User: The target is the bacterial UPF0434 protein KJ682_01630. What is its binding site like, and how does the starting minibinder sit there?

Target: MLDPKLLEILACPACRQPVTPDEAHAWLYCRKCAVRYRVEDGIPIMLVEEAEKWDPAREQAGPGTQDREQG

Starting binder: SSSKEEAYAFIIKQNLNLLRRFIEEELDDEEAEEEFLDFAEDILDELEEEGPSPKMARKAIKKIKRFFRKLQKILEAKKKQ

Predicted starting complex, target first:
Amino acid sequence: MLDPKLLEILACPACRQPVTPDEAHAWLYCRKCAVRYRVEDGIPIMLVEEAEKWDPAREQAGPGTQDREQG
Amino acid sequence: SSSKEEAYAFIIKQNLNLLRRFIEEELDDEEAEEEFLDFAEDILDELEEEGPSPKMARKAIKKIKRFFRKLQKILEAKKKQ
């Protein structure tokens, strides 16, 4: 398993801003691009076409977050 | 377009640098470092010759994952000593 400090030096391939890992080090979040990238076997998979949309405005990052419409 | 090509080259180089840092900071193994330098040069030569593309990037990432797993086995063996 990679040292968490090594994950903190990573940058988003699209915007070159720093990414933020979640606590499980399974995802790397880019707030500017509103996407997250998977970490597989300790290796960041930062392929643009495999990025998953993520809504920074909800501030709910990580597995199990459910989308709900605001009424 | 050309920004996506830069992104593929960027992630390959970023992952290689991540492995380099892992060897330097966690593993401290001279043979692993020499093998890594050879491996990284091969990856970078392929990137230069074939150009950045999704196919090239996936191939490089697969090779990087495989190399990293090898490094992790070396680290685990050292922790058991």
């Amino acid at each position: 398993m990679l040292d968490p400090k090594l994950l903190e030096i990573l940058a988003c391939p699209a915007c070159r801003q720093p990414v933020t890992p979640d606590e499980a080090h399974a995802w790397l979040y880019c707030r500017k691009c509103a996407v997250r990238y998977r970490v597989e076997d300790g290796i960041p998979i930062m392929l643009v076409e495999e990025a998953e949309k993520w809504d920074p405005a909800r501030e709910q990052a990580g597995p199990g977050t459910q989308d709900r419409e605001q009424g | 377009s050309s920004s996506k090509e830069e992104a593929y080259a960027f992630i390959i180089k970023q992952n290689l640098n991540l492995l380099r840092r892992f060897i330097e900071e966690e593993l401290d193994d001279e043979e692993a470092e020499e093998e890594f330098l050879d491996f990284a040069e091969d990856i970078l030569d392929e990137l230069e010759e074939e150009g950045p593309s999704p196919k090239m990037a996936r191939k490089a990432i697969k090779k990087i994952k495989r190399f990293f797993r090898k490094l992790q086995k070396i680290l685990e063996a050292k922790k058991k000593q």

Model: The site is largely made of loops. The target's Leu2, Leu6, Pro13 and Ile43 through Leu47 offer nonpolar surface, bordered by Arg16 and the acidic Glu40, Asp41, Glu49 and Glu50. The binder lays its first and third helices against it. All structures and binding outcomes here are computed, with nothing measured. Each step changes the template, meaning the best design so far, and is compared with it.

User: What happens with L19E/A57I?

Model: Predicted affinity falls sharply. In the template, binder Leu19 in helix 1 grazes target Ile43, and binder Ala57 in helix 3 grazes target Leu47. The variant cannot be placed reliably, so its contacts are unknown. A charge near nonpolar surface or extra bulk at position 57 could be responsible. The template stays.

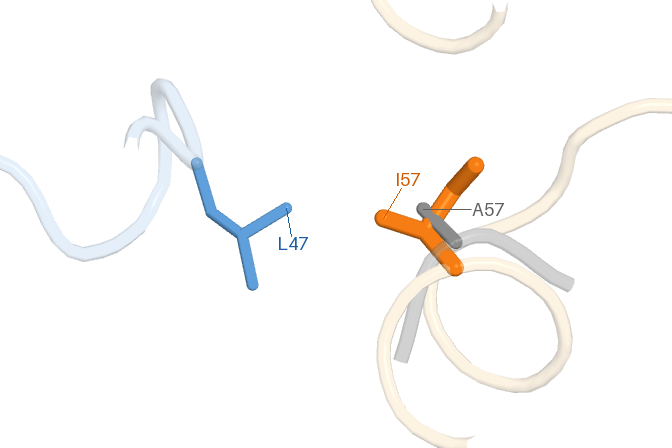
A57I near target Leu47, with the old side chain in gray, the new one in orange and target residues in blue. In every panel, a dashed line is a polar contact in that particular model; only those that persist from model to model count as bonds in the text.

User: And R69K?

Model: Predicted affinity is essentially unchanged. Neither arginine nor lysine at this helix 3 position holds a lasting contact with the target, and the positive charge is preserved. Binder Lys65 picks up contact with target Asp41, to no evident benefit. The template keeps Arg69.

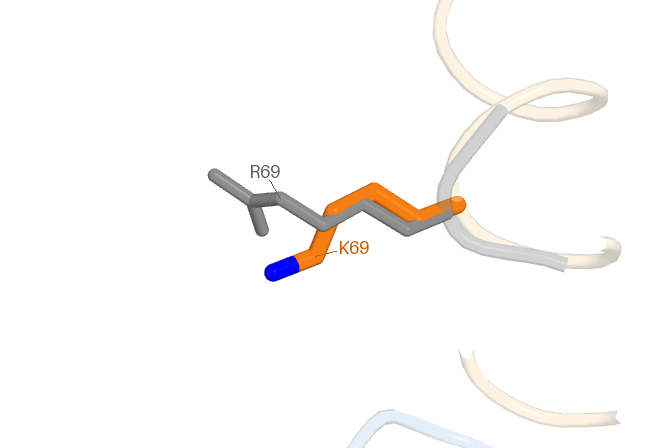
R69K, with no target residue near enough to be drawn.

User: What about Y8M/F10M, in helix 1?

Model: The pair is computed to be strongly unfavorable and is dropped. Binder Tyr8 lies against target Leu47 and Glu49 and hydrogen-bonds to the latter, whereas methionine only brushes Glu49. At binder position 10, methionine retains target Ala11 and Pro13 but loses Arg16. Binder Pro54 gains contact with target Glu49, yet flexible chains probably replace the two broad rings poorly.

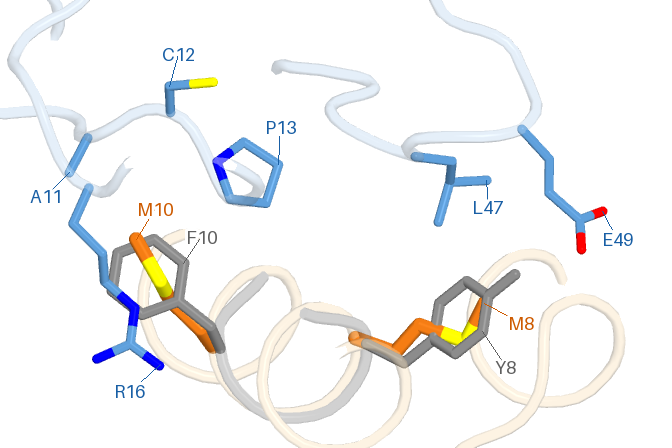
Y8M/F10M with target Ala11, Pro13, Arg16, Leu47 and Glu49.

User: How does A7Q fare?

Model: Predicted affinity increases. Binder Ala7, in helix 1, touches only target Pro13, while glutamine reaches both Pro13 and Ala14. The longer side chain plausibly covers more of this loop while its amide remains compatible with water. Gln7 joins the template.

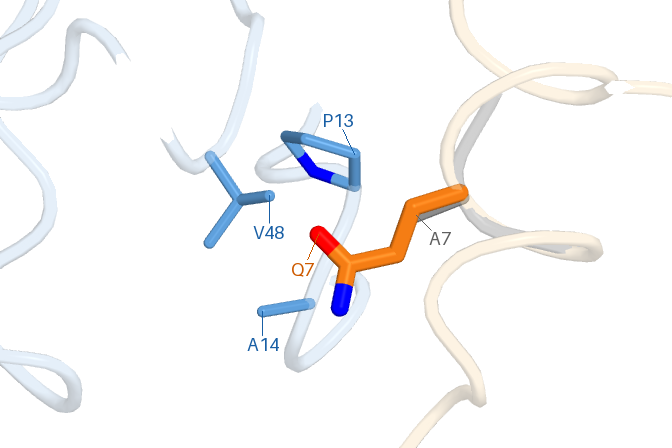
A7Q beside target Pro13, Ala14 and Val48.

User: What does S1W/N17D do?

Model: It is expected to hurt considerably. Binder Ser1, at the chain's tip, lightly touches target Ala14, and binder Asn17 lightly touches target Ile9. Neither replacement keeps a steady contact, although binder Asn15 and Arg21 gain packing against target Pro44 and Ile9, respectively. These small shifts do not explain so large a loss. Neither change is kept.

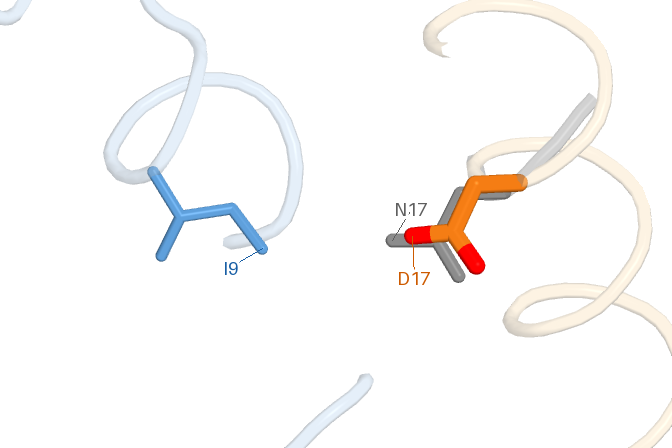
N17D near target Ile9.

User: And N15L?

Model: Predicted affinity decreases, so Asn15 stays. This helix 1 asparagine hydrogen-bonds to the backbone of target Pro44. Leucine rests against target Ile43 and Pro44 but cannot make that bond. Even a nonpolar patch exposes polar backbone groups, and satisfying one seems to matter more here than added packing.

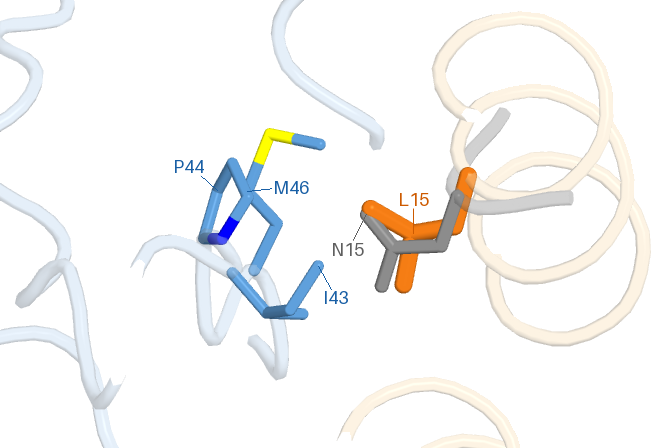
N15L with target Ile43, Pro44 and Met46.

User: What comes of E6T?

Model: This change is predicted to destabilize the complex. Both glutamate and threonine at this helix 1 position only skim target Arg16, and binder Arg69 gains a salt bridge to target Asp41, so the contacts give no clear explanation. Losing a longer-range attraction to Arg16 is one possibility. The template retains Glu6.

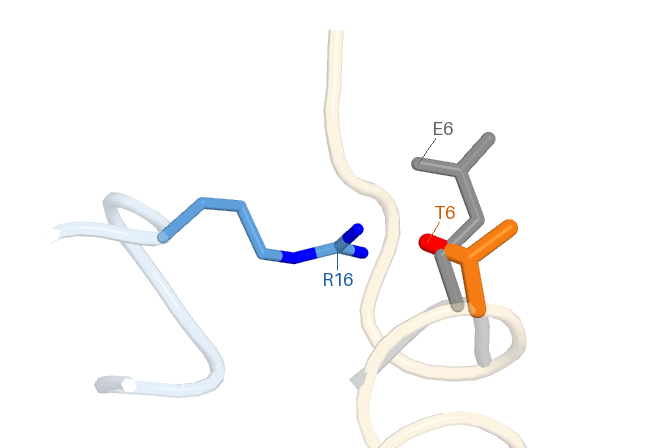
E6T next to target Arg16.

User: How about Q7F/L19D?

Model: Predicted affinity falls steeply, and the step is discarded. Binder Gln7 covers target Pro13 and Ala14, and binder Leu19 just reaches target Ile43, but the variant has no dependable bound arrangement to compare. As with L19E, an acid replaces a leucine that may support the binder's fold. Neither step isolates that change.

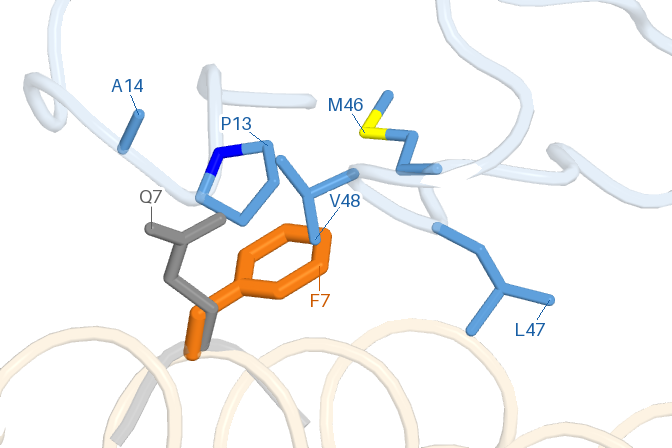
Q7F, with the variant laid onto the earlier design's pose, near target Pro13, Ala14, Met46, Leu47 and Val48.

User: What about Q7I alone?

Model: It is computed to be unfavorable. Isoleucine meets target Pro13 and Ala14 just as glutamine does, so the contacts do not account for the difference. Its branching close to the backbone, or its lack of a polar tip, may suit this spot less well. The binder keeps Gln7.

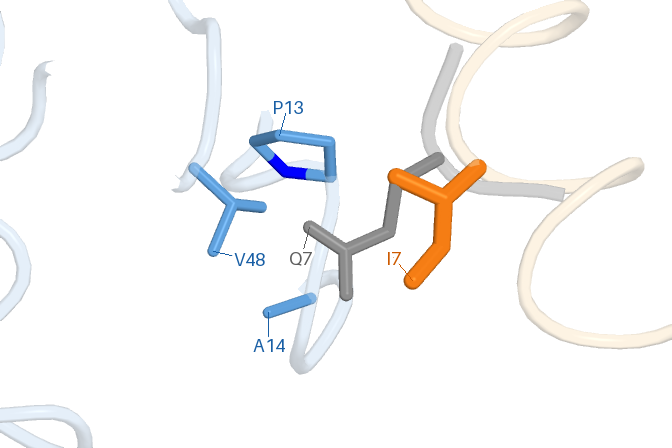
Q7I beside target Pro13, Ala14 and Val48.

User: And Q7D?

Model: Predicted affinity decreases, leaving the template as it is. Aspartate keeps target Pro13 and forms a salt bridge with target Arg16, but gives up Ala14. The charge pair apparently fails to compensate for a shorter reach, and aspartate is also generally a poorer helix former than glutamine.

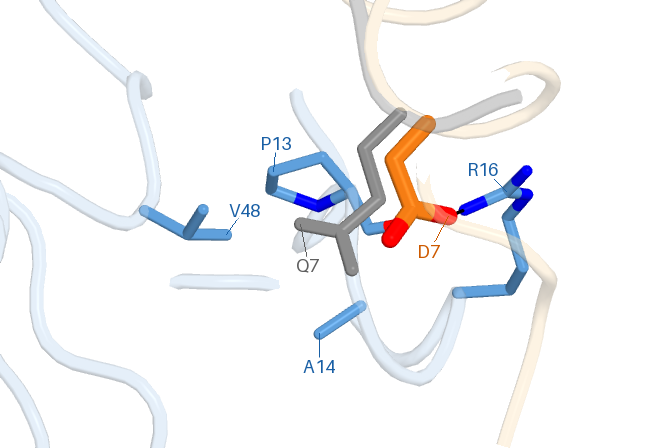
Q7D with target Pro13, Ala14, Arg16 and Val48.

User: What is the result of S1V/F68Y?

Model: The pair is predicted to destabilize the complex greatly and is not adopted. Binder Phe68, in helix 3, sits against target Leu2, Asp41, Gly42 and Ile43. Tyrosine keeps Leu2 and Ile43 and hydrogen-bonds to the target backbone at Met1 and Leu2, while binder Val1 loses serine's faint touch on target Ala14. The new bonds may not repay the lost packing, though both steps that replace Ser1 fare badly, leaving the cause open.

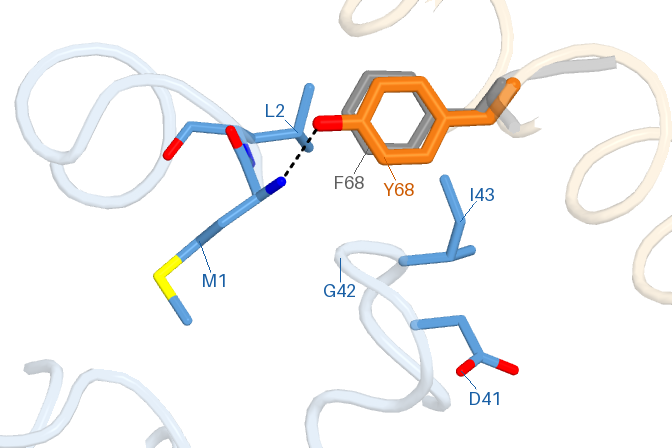
F68Y among target Met1, Leu2, Asp41, Gly42 and Ile43.

User: How does I64F/K65Y do?

Model: There is a large fall in predicted affinity. In helix 3, binder Ile64 and Lys65 both lean on target Ile43, and the lysine forms a salt bridge with target Glu40. No trustworthy placement emerges for the variant. Tyrosine cannot supply that positive charge, and two rings might crowd the target loop. Both original residues stay.

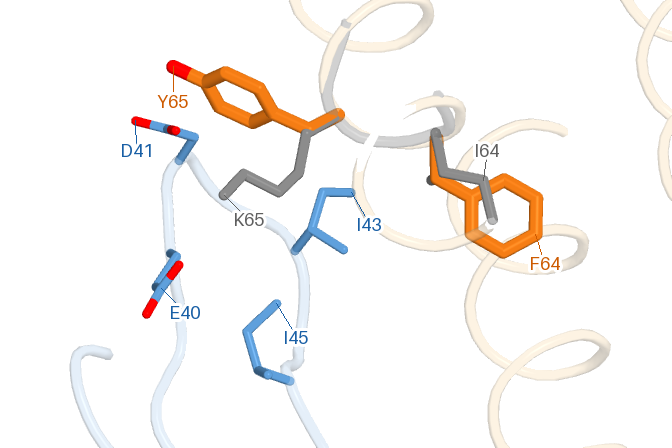
I64F/K65Y, with the variant laid onto the earlier design's pose, near target Glu40, Asp41, Ile43 and Ile45.

User: What about E6I/F10A?

Model: This step is expected to hurt badly and is set aside. Binder Phe10 spans target Ala11, Pro13 and Arg16, and alanine holds none of them. Binder position 6 still only grazes target Arg16. Removing the ring is the likelier main cause, but E6T suggests that losing the glutamate also costs something.

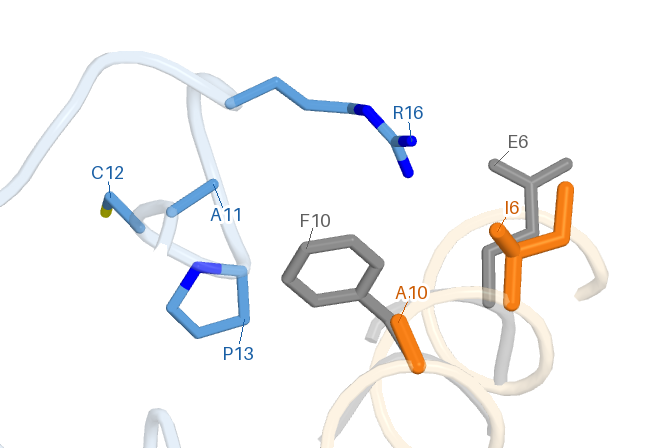
E6I/F10A with target Ala11, Cys12, Pro13 and Arg16.

User: And Q14M?

Model: Predicted affinity falls. Binder Gln14, in helix 1, touches target Leu10 and hydrogen-bonds to the backbone of target Ala11. Methionine keeps Leu10 and adds target Met46, but the bond disappears, and binder Phe22 and Phe68 both lose target Leu2. As at position 15, trading a backbone hydrogen bond for nonpolar contact looks costly. Gln14 remains.

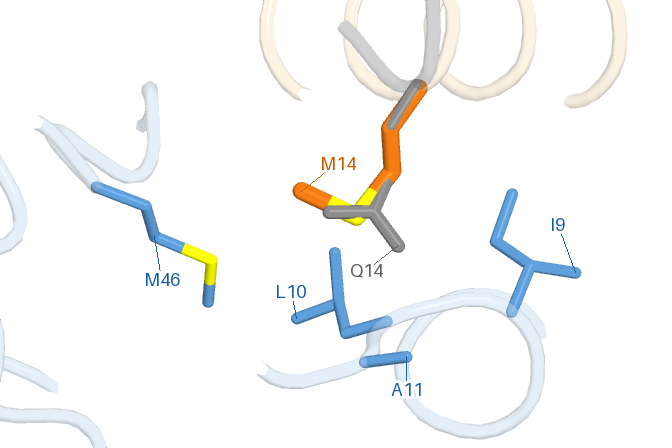
Q14M near target Ile9, Leu10, Ala11 and Met46.

User: What happens with S2P/F68N?

Model: Predicted affinity rises, and both changes enter the template. In the binder's opening loop, Ser2 hydrogen-bonds with target Ala14 and Arg16, whereas proline nestles against them. Binder Asn68 keeps the phenylalanine's contacts with target Leu2 and Ile43, loses Gly42, and hydrogen-bonds to the backbone of target Asp41.

Nearby, binder Arg69 gains a salt bridge to that aspartate, and binder Gln72 touches target Met1 and bonds to its backbone, although binder Leu18 loses target Leu10. Proline may stiffen the loop, and the smaller asparagine may let helix 3 settle against polar partners. Neither can be credited alone.

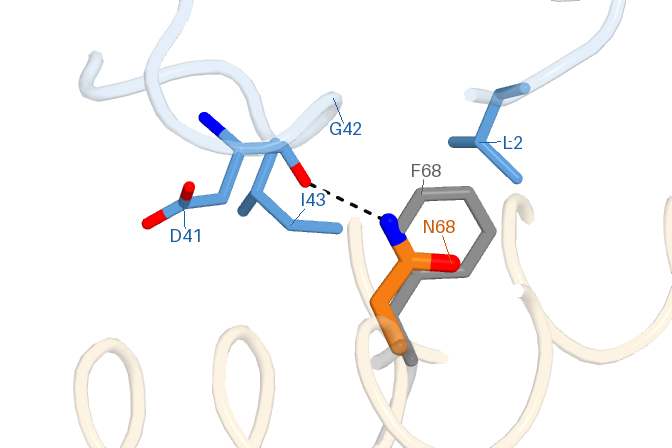
F68N with target Leu2, Asp41, Gly42 and Ile43.

User: How does P2Q/N15K fare?

Model: It is computed to be highly unfavorable, so the template stands. Binder Gln2 only brushes target Pro13 and Arg16, giving up proline's packing with Ala14 and Arg16. Binder Lys15 preserves the bond to the backbone of target Pro44, adds one to Ile45, and lies along Ile43 and Ile45. However, binder Gln7 loses target Ala14 and binder Asn68 loses target Leu2. Losses around the edges may outweigh the local gain.

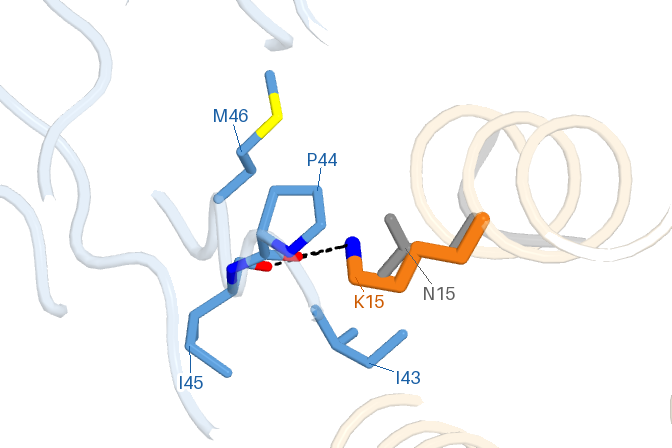
N15K beside target Ile43, Pro44, Ile45 and Met46.

User: What does F10P do?

Model: Predicted affinity decreases sharply. Proline holds none of the ring's contacts with target Ala11, Pro13 and Arg16. Binder Pro2 and Gln7 also lose target Ala14, and binder Tyr8 loses its packing against target Glu49. Proline lacks the backbone NH that a helix relies on, so distortion of helix 1 could explain the wider damage. Phe10 stays.

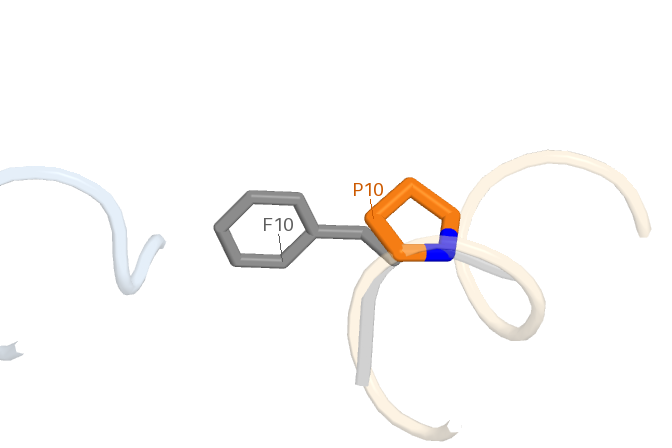
F10P, with the old binder laid onto the new pose and no target residue close enough to be drawn.

User: And Y8A/I11Q?

Model: The pair is expected to hurt and is not carried forward. Binder Tyr8 covers target Leu47, Val48 and Glu49 and hydrogen-bonds to Glu49, while alanine scarcely reaches Leu47. Binder Gln11 keeps isoleucine's contacts with target Met46 and Leu47 but exchanges Pro13 for a bond to the Pro44 backbone. Binder Pro2 also loses target Arg16. New packing by binder Pro54, Ala57 and Ile61 may cushion these losses.

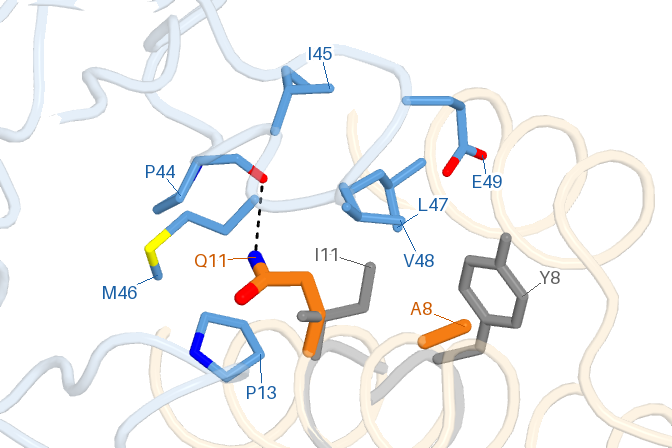
Y8A/I11Q with target Pro13 and Pro44 through Glu49.

User: Which design comes out best overall?

Model: The template carrying S2P/A7Q/F68N, whose predicted affinity is far above the starting binder's and whose interface is modelled with confidence.

Final binder: SPSKEEQYAFIIKQNLNLLRRFIEEELDDEEAEEEFLDFAEDILDELEEEGPSPKMARKAIKKIKRFNRKLQKILEAKKKQ

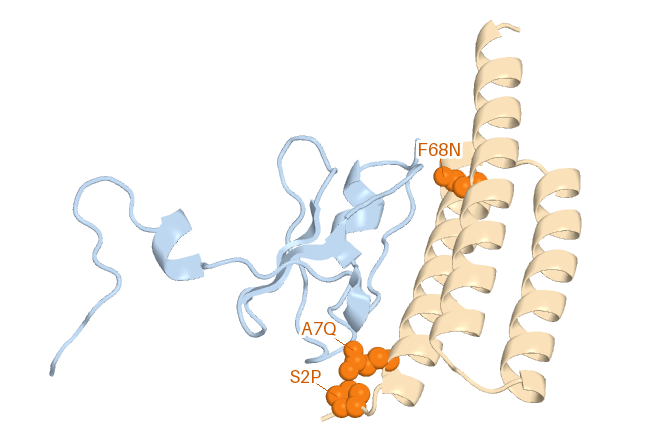
The whole final complex, with the target pale blue, the binder pale orange and side chains that differ from the start as orange spheres.

User: What does this target want from a binder?

Model: The predictions favor a first helix that combines broad nonpolar side chains with well-placed amides. Binder Phe10 covers the target loop around Pro13, while aromatic Tyr8 and aliphatic Ile11 meet the region around target Leu47, though those two are changed only in pairs. Binder Gln14 and Asn15 bond to the target backbone, neutral Gln7 reaches target Ala14, and glutamate is preferred at binder position 6.

On helix 3, the favored design sets nonpolar Ile64 against target Ile43 and positive Lys65 and Arg69 against target Glu40 and Asp41. The small, polar binder Asn68 is favored together with Pro2.

The predictions argue against proline at binder position 10, nonpolar replacements at 14 or 15, and isoleucine or aspartate at 7. With less certainty, because the changes come paired, they also discourage removing the ring at 8, replacing Ser1, placing an acid at 19, or putting rings at 64 and 65.